# Side-chain swaps in a nanobody against an EfeO-type cupredoxin-like protein

The target is an EfeO-type cupredoxin-like domain-containing protein from Pseudomonadota.

Target sequence: MTCVLLSPLAQAGKPVVEINIKQHLFEPSEITIPANTKIKLRIHNLDATPEEFESWELNREKVIMGNSTGTLFIGPLPPGIYPFFGEFNPKTAQGKVIVE

Starting nanobody, numbered sequentially along the chain: QVQLVESGGGSVQAGGSLRLSCAASGTTSSIRKMGWFRQAPGKEREGVAALHTAIGYPYYADSVKGRFTVSLDNAKNTVYLQMNSLKPEDTALYYCAAQRPRSGFFQYPENVNYWGQGTQVTVSA

Modelled complex:
């Protein structure tokens, strides 16, 4: 019953969504956010090697060095599916943002 | 403007090695990805090896991983592709490629901003 107690309440300022990179995978690989809302995406790279968050649909790219955290903003966006992937490990580091 | 000039192609027997060079000139400070694509007869152009120029991090297609090494000499604005343990399936026209930031996934040819003219690599059985 832990973790599932995440409040829907936005933190002060913009809502924050957290993603890990571990073993060249995004965890979680699917993120649901509300439409028309600006979201802070905080990416923790737990691997020793760098990764680059890449998404044409989100118009975002950012290198996150190994054992480091990167931050980027997404939205506001209309409802839809917005894929993203790791440039350096594209077959494993895959995910999507679902906007509802 | 960026111009890319490849060299070092040729013919080798299977198991052999070749080293390709690509000299870049012009406004090269705008480039964040550099690398190599190849196109075999009757096939689509495919990404082979690339590196992120700001952090010097190389990455590869699965088919060449462990056999090919991409590297960059920043002083010469030259990217290299060391190709070892060559196979007949590696026969192709090899193109140097470069990309500006925020141009999409570099391994998709449509997202490449600058192409070289290509250099032929032929690997005989």
């Amino acid at each position: 019953m832990t973790c599932v107690l995440l409040s829907p309440l936005a933190q002060a300022g913009k809502p924050v969504v957290e993603i890990n990179i571990k073993q060249h995978l995004f965890e979680p690989s699917e993120i649901t956010i509300p439409a028309n809302t600006k979201i802070k995406l905080r990416i923790h790279n737990l691997d020793a090697t760098p990764e680059e968050f890449e998404s044409w649909e989100l118009n975002r790219e950012k290198v996150i060095m190994g054992n480091s955290t990167g931050t980027l903003f997404i939205g506001p966006l209309p409802p839809g599916i917005y894929p993203f992937f790791g440039e350096f490990n594209p077959k494993t580091a895959q995910g999507k943002v679902i906007v509802e | 403007q960026v111009q890319l000039v490849e060299s070092g192609g040729g013919s080798v027997q299977a198991g052999g090695s070749l080293r390709l060079s690509c000299a870049a000139s012009g406004t090269t400070s705008s480039i964040r990805k550099m690398g190599w694509f190849r196109q075999a007869p009757g096939k689509e152009r495919e990404g082979v090896a690339a590196l992120h120029t700001a952090i010097g991090y190389p990455y590869y297609a699965d088919s060449v991983k462990g056999r090919f090494t991409v590297s960059l000499d920043n002083a010469k604005n030259t990217v290299y592709l060391q190709m070892n343990s060559l196979k007949p399936e590696d026969t192709a026209l090899y193109y140097c490629a470069a990309q500006r930031p925020r141009s999409g996934f570099f391994q998709y040819p449509e997202n490449v901003n600058y192409w070289g003219q290509g250099t032929q690599v032929t690997v005989s059985a």

All structures and binding outcomes described here are computed predictions, and none comes from an experiment.

## Arginine in place of Ser103

Q: The starting nanobody is the first baseline. What does arginine in place of its CDR3 residue Ser103 do?

A: The mutant scores about level with the baseline, so serine stays. Both side chains only graze target Trp56. Elsewhere, binder Lys33 gains a salt bridge to target Glu61, while binder Phe105 loses its packing against target Phe85.

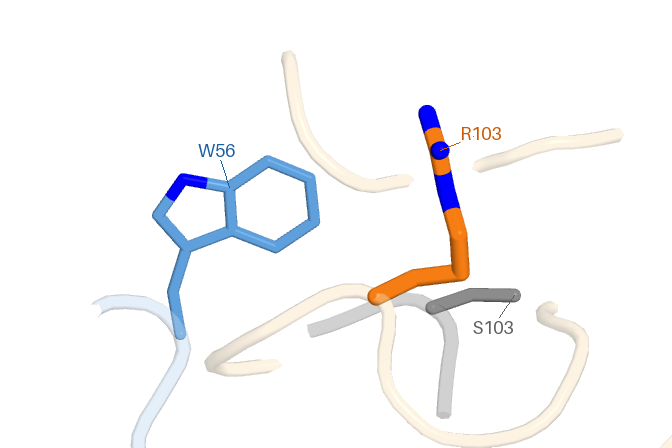
Arginine (orange) in place of Ser103 (gray), with target Trp56 (blue). Each close-up shows one of several predicted models, with close polar atoms joined by dashes; the text goes by what most predictions agree on, which may be fewer bonds.

## Arginine in place of Gln107

Q: How does the binder fare with arginine in place of Gln107, further along CDR3?

A: Predicted binding is far weaker, and the swap is dropped. Gln107 only brushes target Glu87, yet the mutant cannot be placed reliably on the target. So light a contact does not explain so large a loss.

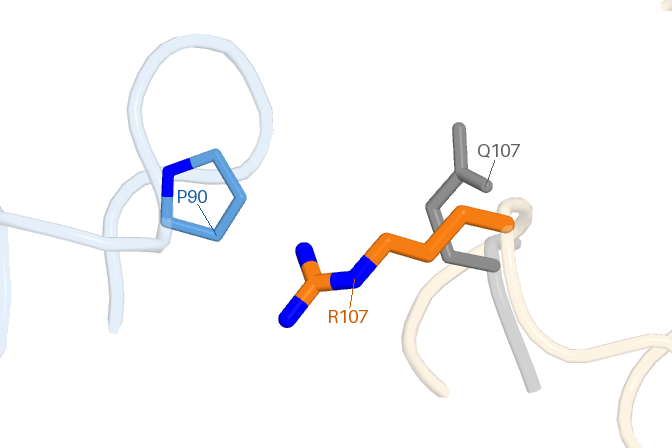
Arginine in place of Gln107, shown with target Pro90.

## Leucine in place of Ile55

Q: What follows from leucine in place of Ile55 in the binder's CDR2?

A: The mutant comes out far behind in the prediction, so isoleucine stays. Ile55 rests against a hydrophobic patch formed by target Pro50, Val63, Met65 and Phe88, and with leucine no dependable binding arrangement emerges. The two side chains are the same size but branch at different carbons, which suggests that the patch selects for shape as well as hydrophobicity.

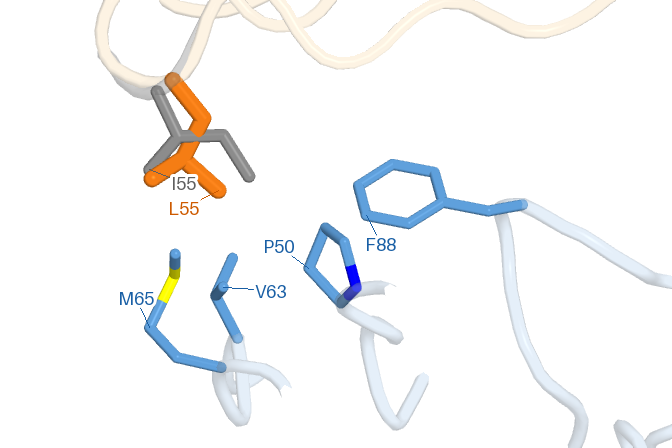
Leucine in place of Ile55, overlaid on the baseline pose with target Pro50, Val63, Met65 and Phe88.

## Serine in place of Tyr57

Q: What is the effect of serine in place of Tyr57, also in CDR2?

A: This mutant scores far below the baseline and is discarded. Tyr57 lies against target Thr49, Pro50 and Phe88, whereas the serine mutant has no well-defined position on the target. Serine keeps a hydroxyl but lacks the ring, whose broad face probably supplies the packing against proline and phenylalanine.

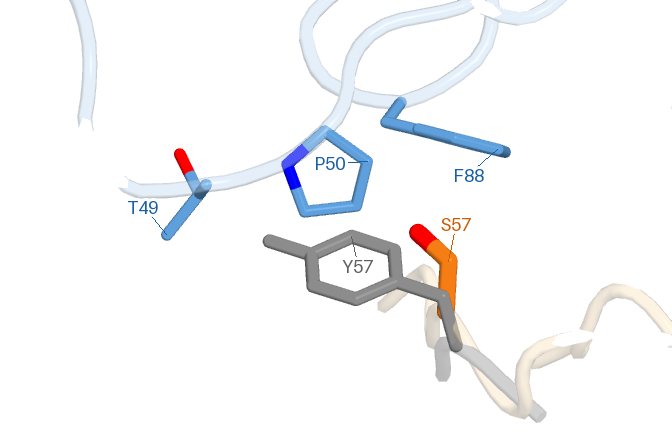
Serine in place of Tyr57, overlaid on the baseline pose with target Thr49, Pro50 and Phe88.

## Methionine in place of Gly56

Q: Between those two CDR2 residues sits a glycine. What happens with methionine in place of Gly56?

A: The mutant is predicted to bind more tightly and becomes the baseline. Neither glycine nor methionine makes a consistent contact with the target, although binder Lys33 gains a salt bridge to target Glu61. That bridge also appears with arginine at position 103, without a net benefit, so the contacts leave the gain unexplained. An indirect effect on the loop's shape is one possibility.

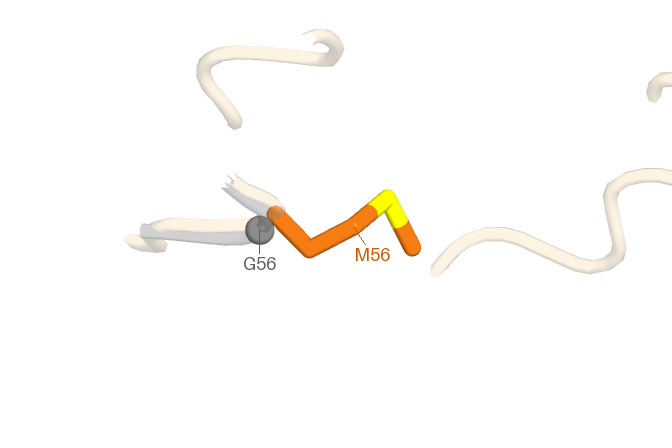
Methionine in place of Gly56, with no target residue near enough to be drawn.

## Proline in place of Gly104

Q: With Met56 carried forward, how does proline in place of Gly104 in CDR3 compare?

A: It is far inferior by the score, and glycine is kept. Gly104 lightly touches target Glu54, Trp56 and Glu87, while proline settles against Trp56 alone. Proline restricts the backbone and removes its amide hydrogen, and either change could spoil the loop's fit beside the glutamates.

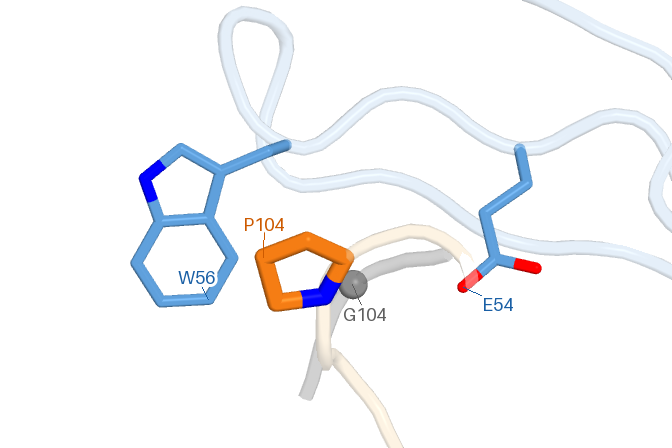
Proline in place of Gly104, shown with target Glu54 and Trp56.

## Leucine in place of Ile55, beside Met56

Q: What does leucine in place of Ile55 do now that its CDR2 neighbor is methionine?

A: Predicted binding is again far weaker, and the baseline stands. Isoleucine still covers target Pro50, Val63, Met65 and Phe88, and leucine again leaves the binder's placement uncertain. The same result in both backgrounds strengthens the inference that isoleucine's shape matters here.

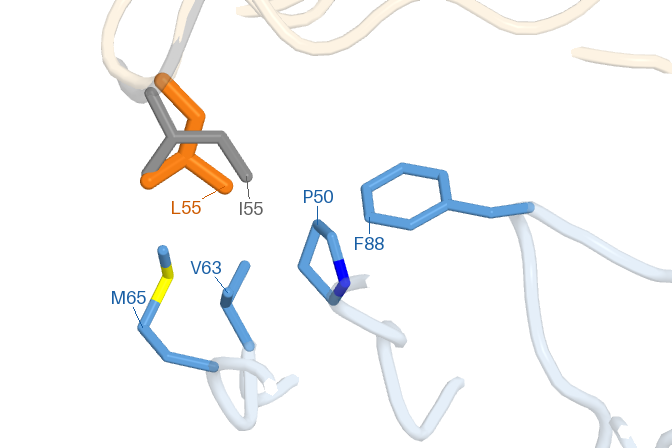
Leucine in place of Ile55, superimposed on the baseline pose beside target Pro50, Val63, Met65 and Phe88.

## Threonine in place of His52

Q: How does the binder respond to threonine in place of His52 in CDR2?

A: The mutant scores far below the baseline, so histidine remains. His52 hydrogen-bonds to target Glu52 and sits against target Val63 and Phe88, its polar ring suiting a spot where acidic and hydrophobic surfaces meet. The threonine mutant yields no convincing complex, perhaps because the shorter side chain cannot reach both surfaces.

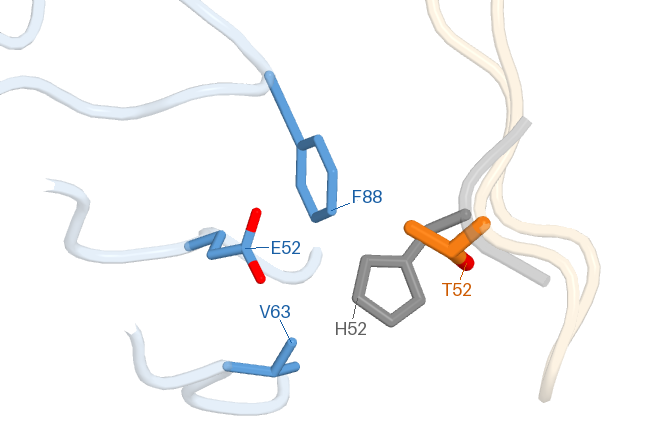
Threonine in place of His52, overlaid on the baseline pose with target Glu52, Val63 and Phe88.

## Tyrosine in place of Arg102

Q: What comes of tyrosine in place of Arg102 in the binder's CDR3?

A: The mutant comes out ahead in the prediction and is the new baseline. Arg102 leans on target Glu61 and makes a backbone hydrogen bond to it, but forms no salt bridge. Tyrosine keeps both contacts and adds packing against target Arg60. A neutral ring may be a better neighbor for that arginine than another positive charge.

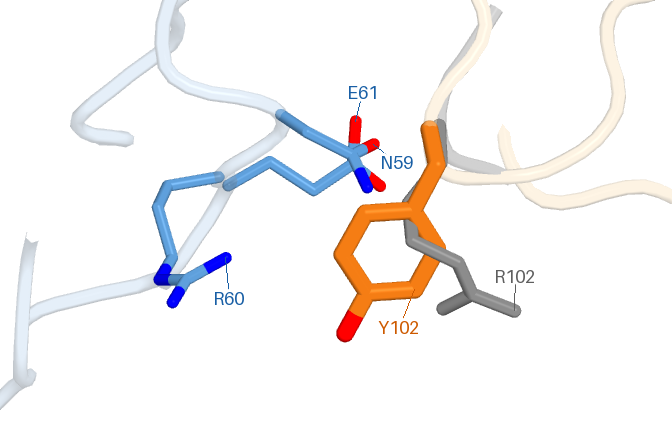
Tyrosine in place of Arg102, shown with target Asn59, Arg60 and Glu61.

## Arginine in place of Ser103, beside Tyr102

Q: The baseline now carries Met56 and Tyr102. What does arginine in place of Ser103 do in this setting?

A: Predicted binding is essentially unchanged, and serine is retained. Serine skims target Trp56 and Glu61, and arginine adds only a faint touch on target Glu54. Despite the nearby acids it forms no salt bridge, which may be why the charge earns nothing.

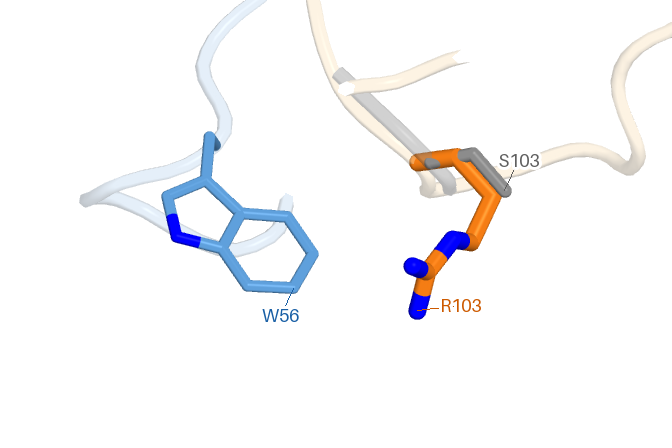
Arginine in place of Ser103, shown with target Trp56.

## Lysine in place of Tyr59

Q: How does a mutant with lysine in place of Tyr59 in CDR2 perform?

A: It is predicted to bind far more weakly and is set aside. Tyr59 hydrogen-bonds to target Glu87 and presses against both that residue and target Phe88. Lysine could in principle pair with the glutamate, but the mutant finds no reliable pose. A flexible charged chain seems a poor substitute for a ring that both packs and holds a hydroxyl in position.

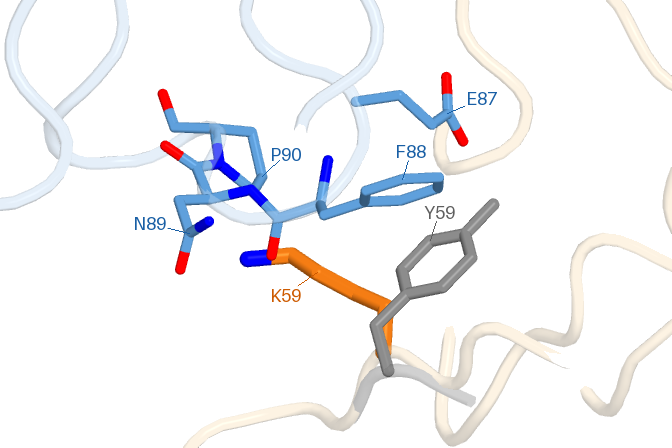
Lysine in place of Tyr59, overlaid on the baseline pose with target Glu87, Phe88, Asn89 and Pro90.

## Leucine in place of Gly104

Q: What is the result of leucine in place of Gly104 in CDR3?

A: The mutant is far inferior by the score, so glycine stays. In this baseline Gly104 makes a backbone hydrogen bond to target Glu54, and with leucine the complex is no longer predicted with confidence. Leucine has the amide hydrogen that proline lacks, so the likelier shared explanation is that this spot needs glycine's small size or backbone freedom.

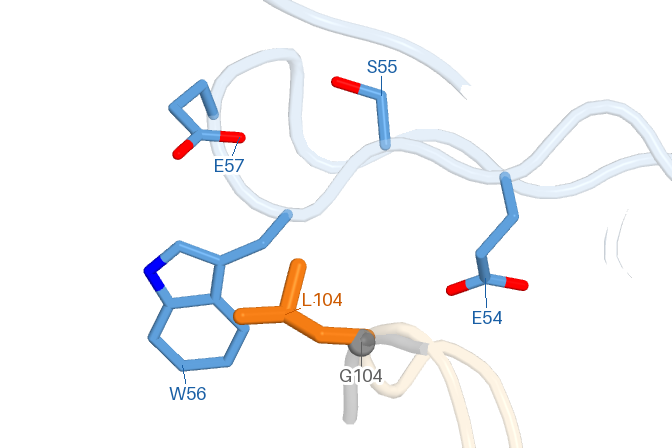
Leucine in place of Gly104, overlaid on the baseline pose with target Glu54, Ser55, Trp56 and Glu57.

## Arginine in place of Tyr57

Q: Back in CDR2, what happens with arginine in place of Tyr57?

A: The mutant comes out far behind in the prediction and is not kept. Tyr57 lies against target Pro50 and Phe88. The mutant adopts a different pose, in which Arg57 contacts target Pro83 and hydrogen-bonds to target Gln94. These new contacts belong to a poorer-scoring arrangement, so they cannot be read as additions to the original interface.

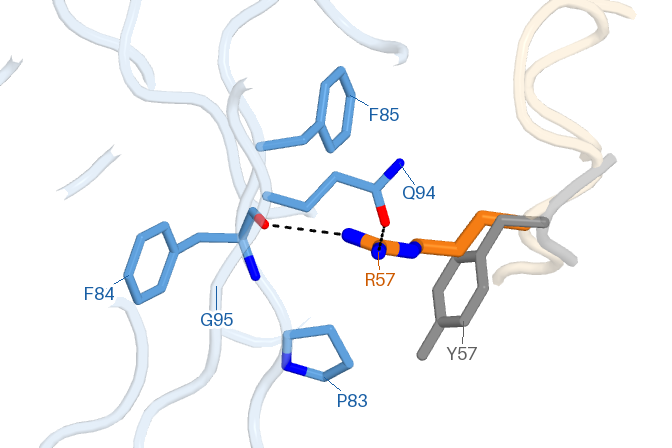
Arginine in place of Tyr57, with the baseline binder overlaid on the mutant's pose near target Pro83, Phe85 and Gln94.

## Glycine in place of Tyr57

Q: And what about glycine in place of Tyr57?

A: Predicted binding is far weaker, and tyrosine stays. Glycine has no side chain to cover target Pro50 and Phe88, and no trustworthy pose results. Serine, arginine and glycine all lose heavily here, which points to the aromatic ring as the missing feature.

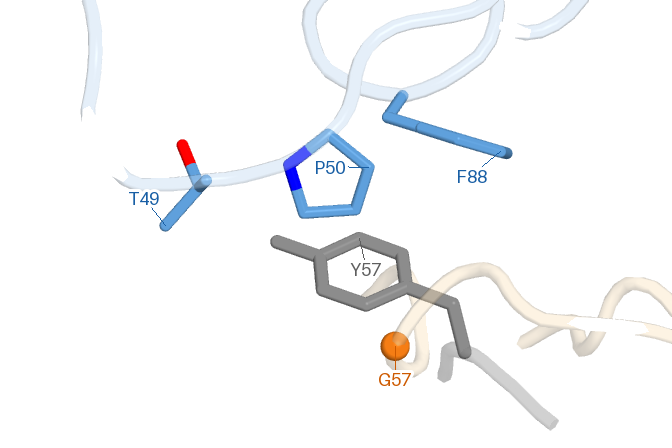
Glycine in place of Tyr57, overlaid on the baseline pose with target Thr49, Pro50 and Phe88.

## Leucine in place of Lys33

Q: How does leucine in place of Lys33, in CDR1, affect the binder?

A: The mutant scores far below the baseline, so lysine is kept. Lys33 forms salt bridges with target Glu52 and Glu54 and lies along target Glu87. With leucine the binder has no clear placement, plausibly because these clustered acids lose their countercharge.

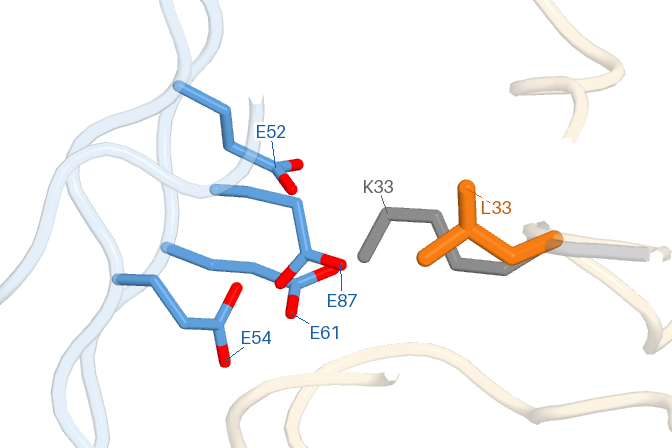
Leucine in place of Lys33, overlaid on the baseline pose with target Glu52, Glu54, Glu61 and Glu87.

## Leucine in place of Phe105

Q: What does leucine in place of Phe105 in CDR3 do?

A: The mutant is superior by the score and becomes the baseline. Phe105 contacts target Glu87 and Pro90. Leucine keeps both and also reaches target Glu54 and Phe85, while binder Gln107 now rests on target Pro90. The smaller, branched side chain may let the loop seat more closely.

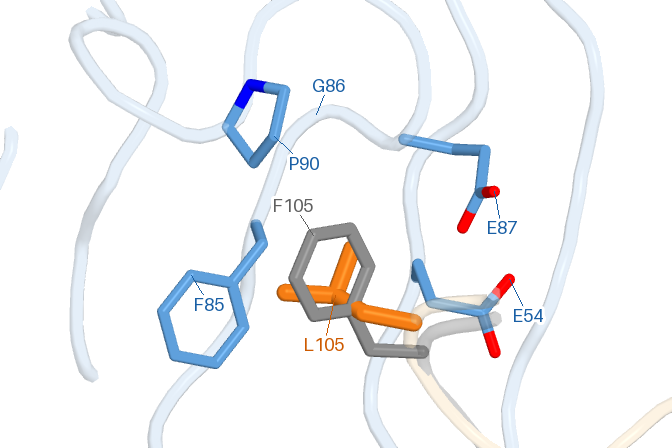
Leucine in place of Phe105, shown with target Glu54, Phe85, Gly86, Glu87 and Pro90.

## The design with Met56, Tyr102 and Leu105

The best design carries methionine in place of Gly56, tyrosine in place of Arg102 and leucine in place of Phe105. It scores far above the starting nanobody, and its interface is predicted with confidence.

Its sequence: QVQLVESGGGSVQAGGSLRLSCAASGTTSSIRKMGWFRQAPGKEREGVAALHTAIMYPYYADSVKGRFTVSLDNAKNTVYLQMNSLKPEDTALYYCAAQRPYSGLFQYPENVNYWGQGTQVTVSA

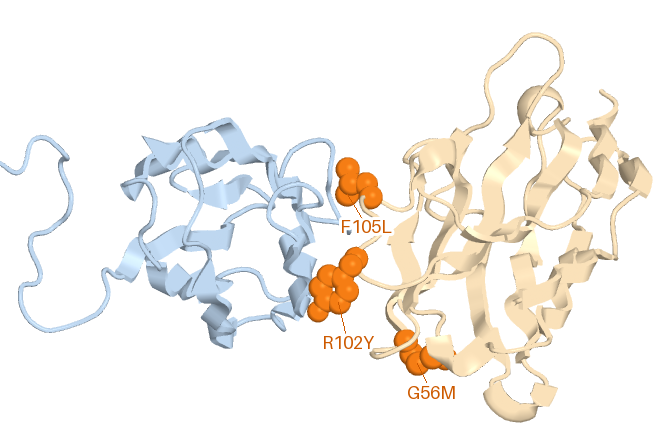
The whole final complex, with the target pale blue, the binder pale orange and the changed side chains Met56, Tyr102 and Leu105 as orange spheres.

## What this target wants from a binder

The predictions favor a well-placed positive charge beside closely fitted packing. In the best design, binder Lys33 pairs with target Glu52, Glu54 and Glu61, and framework Asp62 pairs with target Lys91, though Asp62 is untested by any swap.

CDR2 surrounds target Phe88. There the predictions favor a polar ring at His52, beta-branched Ile55 on the hydrophobic patch, an aromatic ring at Tyr57, and Tyr59 with its hydrogen bond to target Glu87. Met56 helps without a steady contact of its own.

In CDR3, they favor aromatic Tyr102 beside target Arg60, glycine at 104, and compact, hydrophobic Leu105 near target Phe85 and Pro90. Binder residues 102, 104 and 106 make backbone hydrogen bonds to target Glu61, Glu54 and Glu87, respectively.

The predictions argue against removing the charge of Lys33, trading away the CDR2 rings, changing the branching of Ile55 or crowding position 104. They also give no reward for adding positive charge merely because the site is acidic: it is neutral at binder position 103 and very costly at 57, 59 and 107.